A binder for this site on 7,8-dihydroneopterin aldolase from Alteromonadaceae faces a mixed surface: a stretch of helix and loop where small nonpolar side chains lie among acids and bases. Covering nonpolar surface frees water, but covering a charge is costly unless a partner replaces the water it loses. All structures and binding effects here are model predictions, not experimental findings.

The target sequence is: MTSPIAHSDRVLIRNLQLDVLIGVYDFERLAPQRVIFEVDLHTDCRPAGLSDNVVDAVNYAQVTDVITKISVASEYQLLEALAEDVATQVLAQFSTVSCIDITIHKPDIMPNDVKVAIAISRTRAAQY

The starting minibinder, 88 residues long, is: GAENLSEAEKALIEAIVRRIERALEKAGPPPSEEELRRILLRFARRLKEYFTRDELEYLYEEMKEVARKFPEDVEDVMEEVYEVLFGQ

In silico complex, binder last:
């Protein structure tokens, strides 16, 4: 079977570093912290691969721009809330993305070089 | 201006403005003029780095509409926002 949409096809965004207001502590409310996004955009890559035409591809530069703008405009306490918001906006704006996987690293929050991240996966919700 | 933006770009900006509106509502019913200034200028300084001129023009008009919903006189605050977004 060579024609079904393969959810294993993905466009990958890695090492997207942003300064974001995030966290519950008073010092976190006063200044942005570095977060690092890793994003998998589930989409069928065959149309773009066959046409070599950018209009048939998920425009990862535009996705990156959306993630950046949402994130720098956010003041969430929790990484989960930030990730949820980003997932909602990307799925709403990029119709050929069937599922988005988001990992957000908060590398500088814990002592002793402990690294914290969250990872979520969201599939496009059915609409009426 | 807005005439140079796609519907998707406008929708993103409107979503961002709703986030600003939530921050203002959280500051209290209603925020003081000082709180309004602090919050709006914080967003303006952050956002100017990431948006094109056309996007900032639309963002500014939407921020004005949100600010008008609060009972404080916002004209001086919005002039300061304008200078942050478009100054220099």
């Amino acid at each position: 079977m060579t024609s079904p949409i393969a959810h294993s096809d993905r466009v990958l965004i890695r090492n997207l570093q942003l300064d974001v207001l995030i966290g519950v502590y008073d010092f976190e409310r006063l200044a942005p912290q570095r977060v690092i996004f890793e994003v998998d955009l589930h989409t069928d890559c065959r149309p773009a691969g066959l046409s070599d035409n950018v209009v048939d591809a998920v425009n990862y530069a535009q996705v990156t721009d959306v993630i950046t703008k949402i994130s720098v405009a956010s003041e969430y306490q929790l990484l989960e809330a930030l990730a949820e918001d980003v997932a909602t906006q990307v799925l709403a704006q990029f119709s050929t993305v069937s599922c988005i996987d988001i990992t957000i690293h908060k590398p500088d929050i814990m002592p002793n070089d402990v690294k914290v991240a969250i990872a979520i996966s969201r599939t496009r919700a059915a609409q009426y | 201006g807005a005439e140079n933006l796609s519907e998707a770009e406008k929708a993103l900006i409107e979503a961002i403005v709703r986030r600003i509106e939530r921050a203002l509502e959280k500051a209290g019913p209603p925020p003081s003029e000082e709180e309004l200034r602090r919050i709006l200028l914080r967003f303006a300084r952050r956002l100017k780095e990431y948006f094109t001129r056309d996007e900032l023009e639309y963002l500014y008009e939407e921020m004005k509409e949100v600010a008008r919903k609060f009972p404080e006189d916002v004209e001086d605050v919005m002039e300061e926002v304008y200078e942050v977004l478009f100054g220099q």

Every change is made in the binder, and each design is compared with its parent, the best design so far. The first parent is the starting sequence.

## Design 1: Y50E

What is the binding outcome of Y50E? Prediction: a large reduction.

In the parent, Y50 on helix 2 rests against target T68 and V72. The variant has no reliable pose, so its contacts are unknown. A charged glutamate is probably a poor cover for a patch that suits an aromatic ring.

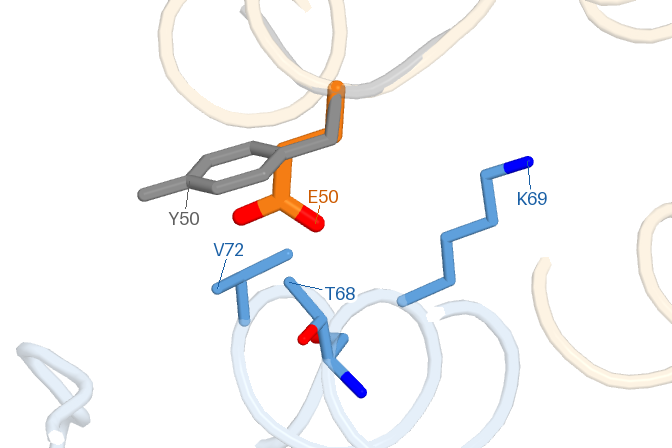
Y50E laid onto the parent's pose near target T68, K69 and V72, with the old side chain gray, the new one orange and target residues blue. Each close-up shows one of several predicted models, with close polar atoms joined by dashes; the text counts only contacts that most of the models share.

## Design 2: E55L

Would E55L compromise the binder's hold on the target? Prediction: yes, severely.

E55 on helix 3 forms a salt bridge with target K69 but also sits near the like-charged target D65. Leucine removes both the attraction and the repulsion, and the model cannot place the variant with confidence. The bridge seems to matter more.

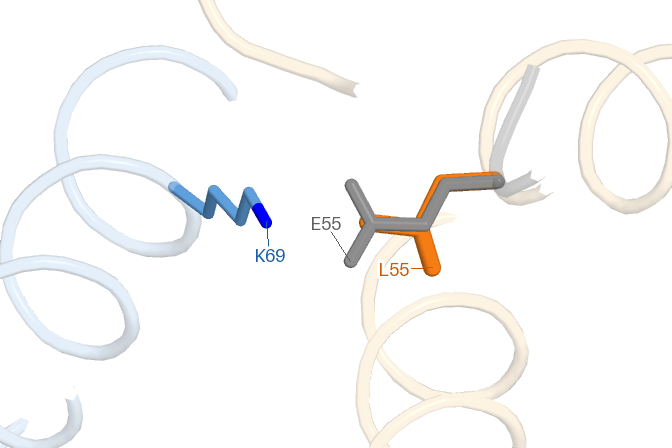
E55L laid onto the parent's pose beside target K69.

## Design 3: I16W+F51Q

Is I16W+F51Q enhancing, neutral or detrimental for affinity? Prediction: strongly detrimental.

I16 on helix 1 lies against target K69 and A73, and the binder's loop residue F51 also leans on K69, whose long carbon chain offers nonpolar surface. The new pose is uncertain. Tryptophan may crowd the site, or glutamine may cover it poorly, but the pair cannot tell us which.

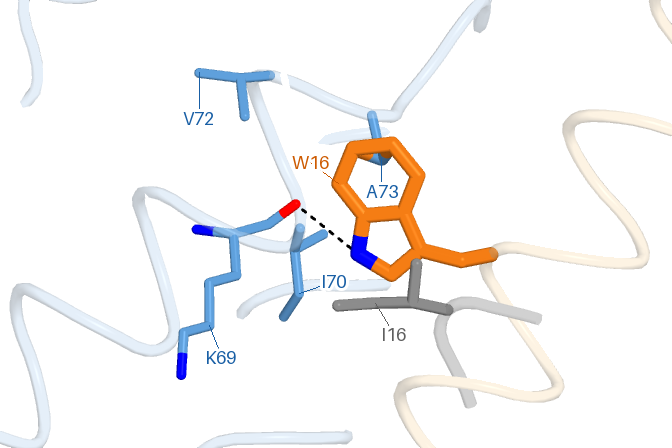
I16W among target K69, I70, V72 and A73.

## Design 4: F43Q+Y50M

What happens to binding with F43Q+Y50M? Prediction: it falls sharply.

Two rings leave helix 2: F43, which contacts target A73 and E75, and Y50, which covers target T68 and V72. No dependable pose emerges. Flexible side chains may fail to replace these broad, rigid surfaces, though neither change is tested alone.

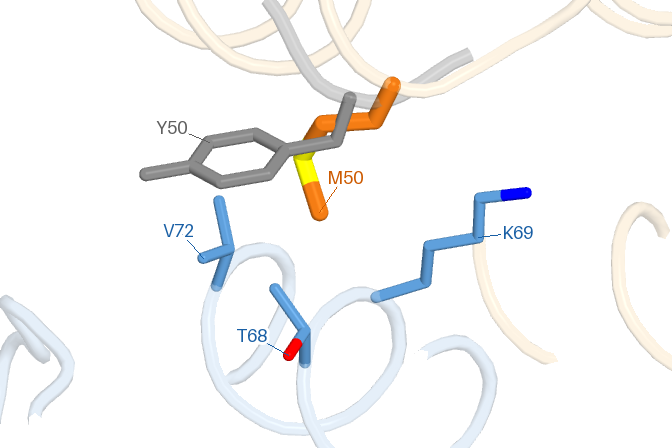
Y50M near target T68, K69 and V72.

## Design 5: L12I+K26S

Is L12I+K26S likely to loosen the binder's grip? Prediction: yes, it loosens.

L12 on helix 1 nestles against target V66, K69 and I70. Isoleucine meets target Q93 instead, and binder R46 loses its packing against target V72. Position 26 makes no lasting target contact as either residue. Isoleucine's earlier branch point is therefore a plausible cause, although K26S cannot be excluded.

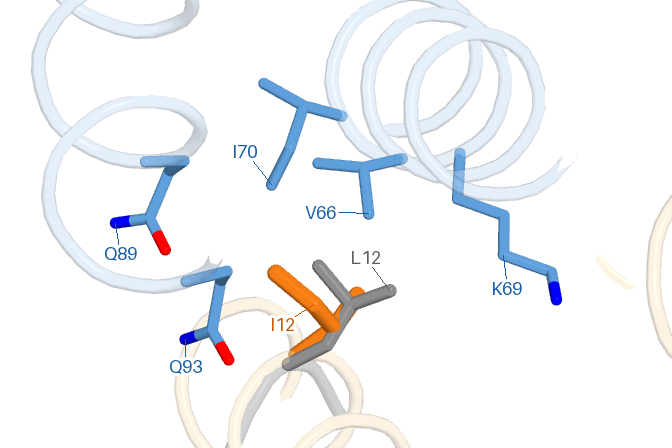
L12I with target V66, K69, I70, Q89 and Q93.

## Design 6: I16P+E55K

How would you classify the effect of I16P+E55K on affinity? Prediction: highly detrimental.

The parent uses I16 to cover target K69 and A73, and E55 to pair with that same lysine. The variant finds no convincing pose. Proline tends to disrupt a helix, while lysine at 55 would face another positive charge, so either could be responsible.

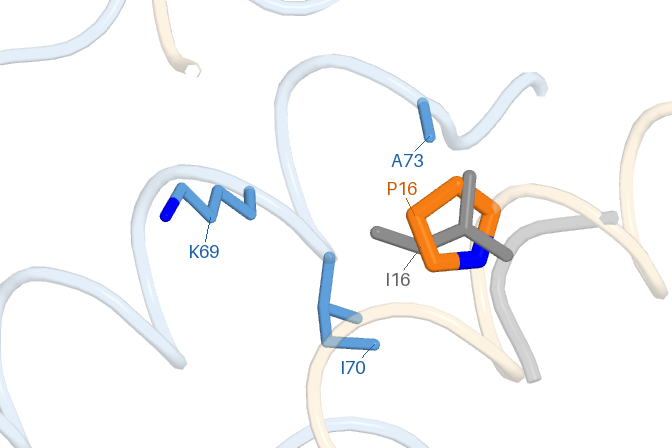
I16P laid onto the parent's pose near target K69, I70 and A73.

## Design 7: L12Y

What does L12Y do to binding? Prediction: it weakens it greatly.

Leucine's fit against target V66, K69 and I70 gives way to a complex too uncertain to read. Tyrosine is longer and carries a hydroxyl. Together with the isoleucine variant, this suggests a spot that is selective about shape.

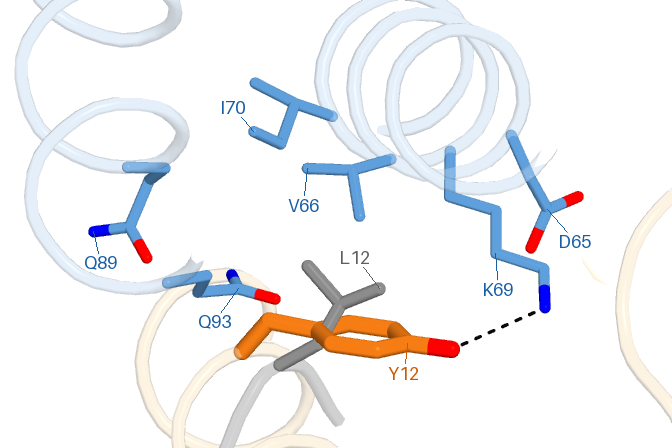
L12Y surrounded by target D65, V66, K69, I70, Q89 and Q93.

## Design 8: E55Y

Would E55Y undermine the hold on the target? Prediction: yes, by a wide margin.

A ring could in principle lie along target K69, but no trustworthy pose appears. Leucine, lysine and tyrosine at 55 all lack the negative charge that pairs with K69, the simplest explanation for their shared result.

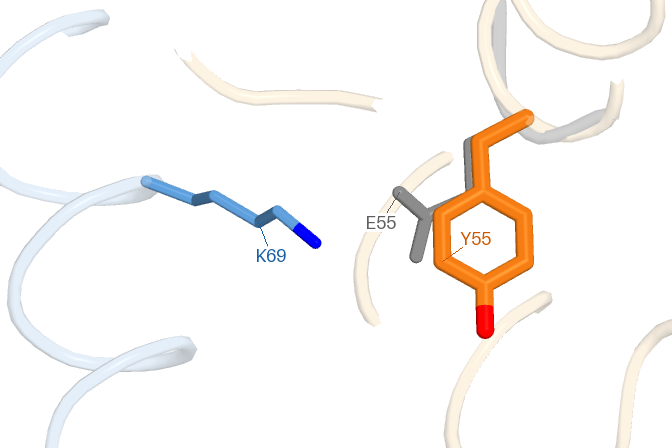
E55Y laid onto the parent's pose next to target K69.

## Design 9: R19L+L47V

Does R19L+L47V enhance affinity, leave it alone or harm it? Prediction: it does considerable harm.

R19 on helix 1 forms a salt bridge with target D85, and L47 on helix 2 touches target A73. The variant's placement is unresolved. Leucine cannot pair with an acid, and valine is shorter than the leucine it replaces, so both changes may contribute.

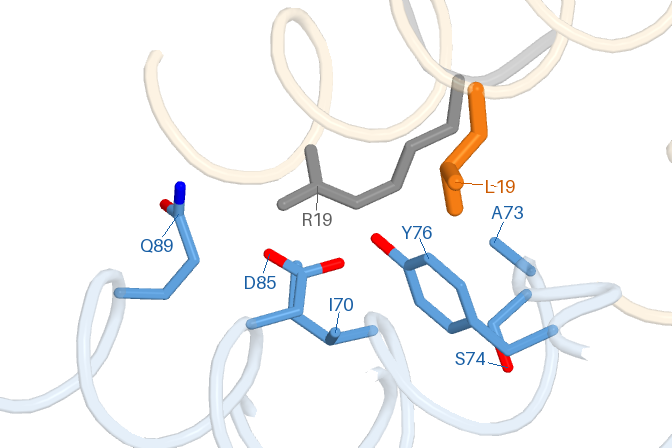
R19L laid onto the parent's pose near target A73, Y76 and D85.

## Design 10: I16G+R46E

What is the outcome for binding of I16G+R46E? Prediction: a steep drop.

Glycine removes the side chain that covers target K69 and A73. On helix 2, R46 packs against target V72 and donates a hydrogen bond to the backbone of target D19, which glutamate cannot do. With no reliable pose, the two effects remain entangled.

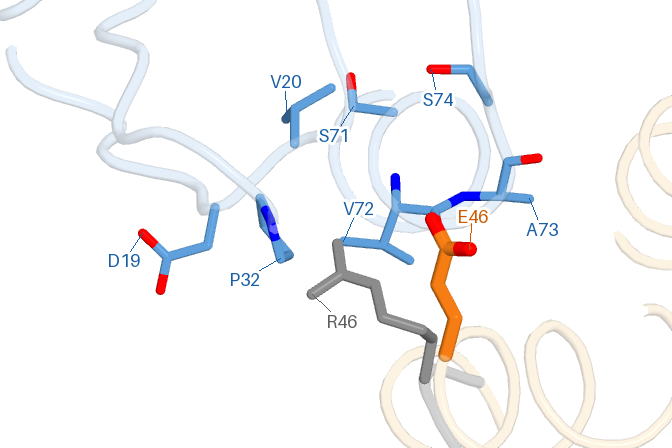
R46E laid onto the parent's pose near target D19, V72 and A73.

## Design 11: R19Q

Would R19Q weaken the binder's grip? Prediction: yes, greatly.

Glutamine can still form hydrogen bonds, but it is shorter than arginine and cannot make the salt bridge to target D85. The model settles on no clear pose. Polarity alone appears insufficient here.

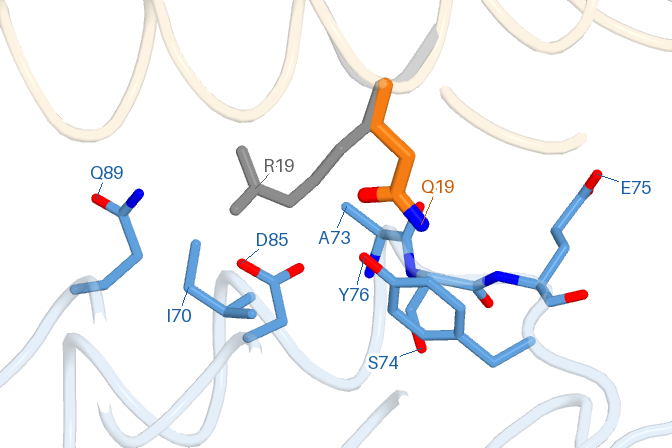
R19Q laid onto the parent's pose near target S74, Y76 and D85.

## Design 12: R19K+A23R

Is R19K+A23R enhancing, neutral or detrimental for affinity? Prediction: enhancing.

K19 keeps the salt bridge to target D85 and adds a hydrogen bond to target Y76. One turn along helix 1, A23 only grazes target E75, whereas R23 reaches it to form a salt bridge. Both bases suit this acidic region, and their contributions cannot be separated. This design becomes the parent.

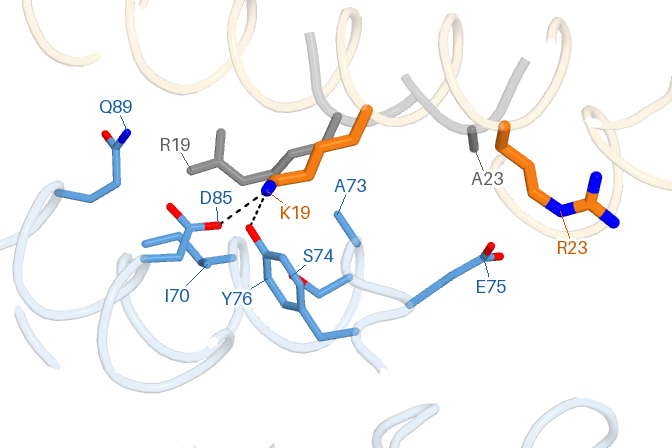
R19K+A23R with target A73, E75, Y76 and D85.

## Design 13: L12N

How does binding respond to L12N? Prediction: with a large reduction.

Asparagine only brushes target V66, K69, I70 and Q93, where leucine sits firmly against the first three. Binder R46 gains a hydrogen bond to the backbone of target S74, apparently too little to compensate. Again, leucine's shape and nonpolar character seem hard to replace.

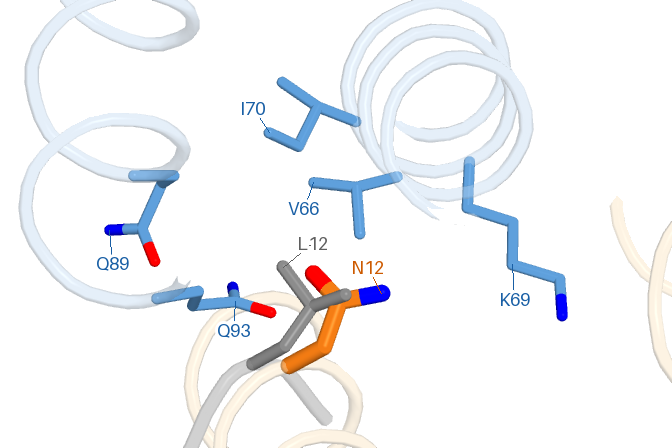
L12N near target V66, K69, I70 and Q93.

## Design 14: R68E

Would R68E compromise the hold on the target? Prediction: unlikely; the hold probably tightens.

Binder position 68, on helix 3, has no persistent target contact before or after. Elsewhere, binder K19 gains packing against target A73 while binder F43 loses it. These shifts do not clearly explain the gain. R68E is carried into the new parent.

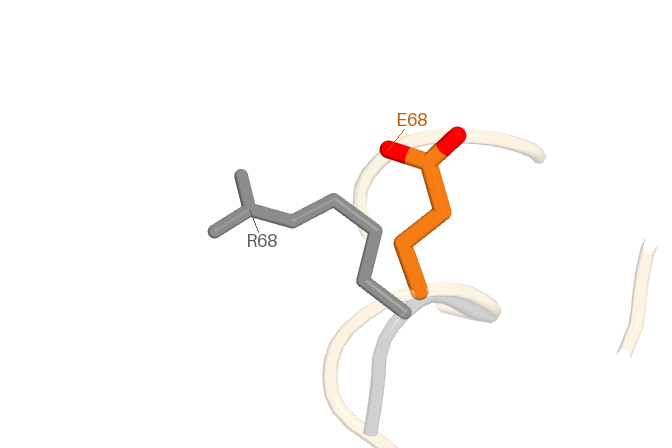
R68E, with no target residue close enough to be drawn.

## Design 15: A8G+E49D

How would you classify the effect of A8G+E49D on affinity? Prediction: enhancing.

Position 8 on helix 1 skims target Q93 as either alanine or glycine, and position 49 on helix 2 makes no lasting target contact in either form. The contacts offer no explanation, and neither change can claim the credit alone. Both pass into the parent.

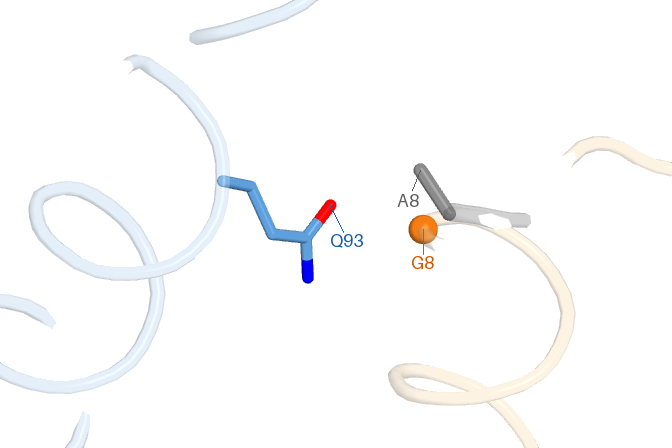
A8G beside target Q93.

## Design 16: L24I+V84I

What is the binding outcome of L24I+V84I? Prediction: no meaningful shift.

Neither position 24 on helix 1 nor position 84 on helix 4 steadily touches the target, before or after. Binder K19 gains a hydrogen bond to target S74, while binder R42 loses one to the backbone of target R29, perhaps an even trade. The parent stays.

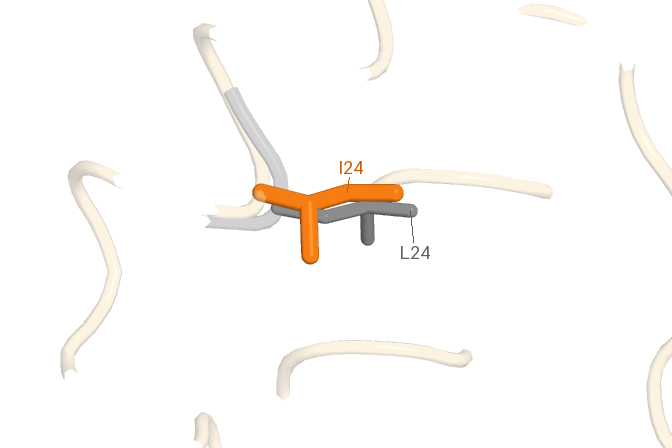
L24I, with no target residue near enough to be drawn.

## What this target wants from a binder

The best design overall is design 15, carrying A8G+R19K+A23R+E49D+R68E. It is predicted to bind far better than the start, with a confidently modelled interface.

Its sequence is: GAENLSEGEKALIEAIVRKIERRLEKAGPPPSEEELRRILLRFARRLKDYFTRDELEYLYEEMKEVAEKFPEDVEDVMEEVYEVLFGQ

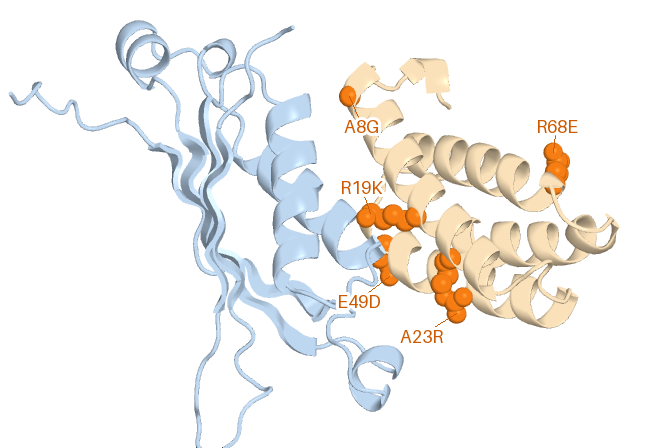
The final complex, with the target pale blue, the binder pale orange and side chains that differ from the start as orange spheres.

The predictions favor a nonpolar center. Binder L12 covers target V66, K69 and I70, and leucine outperforms every alternative tried there. Binder Y50 lays a ring over target T68 and V72. Binder I16, L47 and F51 complete the cover of target K69, V72 and A73, though they are changed only in pairs, so their individual importance is less certain.

Around that center, the predictions favor matched charges: an acid at binder position 55 for target K69, a long base at 19 for target D85, and, on paired evidence, arginine at 23 for target E75. In the final model, binder R46 also pairs with E75, and binder R42 and R46 hydrogen-bond to the backbone of target R29 and V72, respectively.

The predictions argue against neutralizing positions 19 or 55, putting an acid at 50, and placing bulky or polar residues at 12. Proline or glycine at 16 also looks risky. Changes with little or no target contact can improve predicted binding too, but they yield no clear chemical rule here.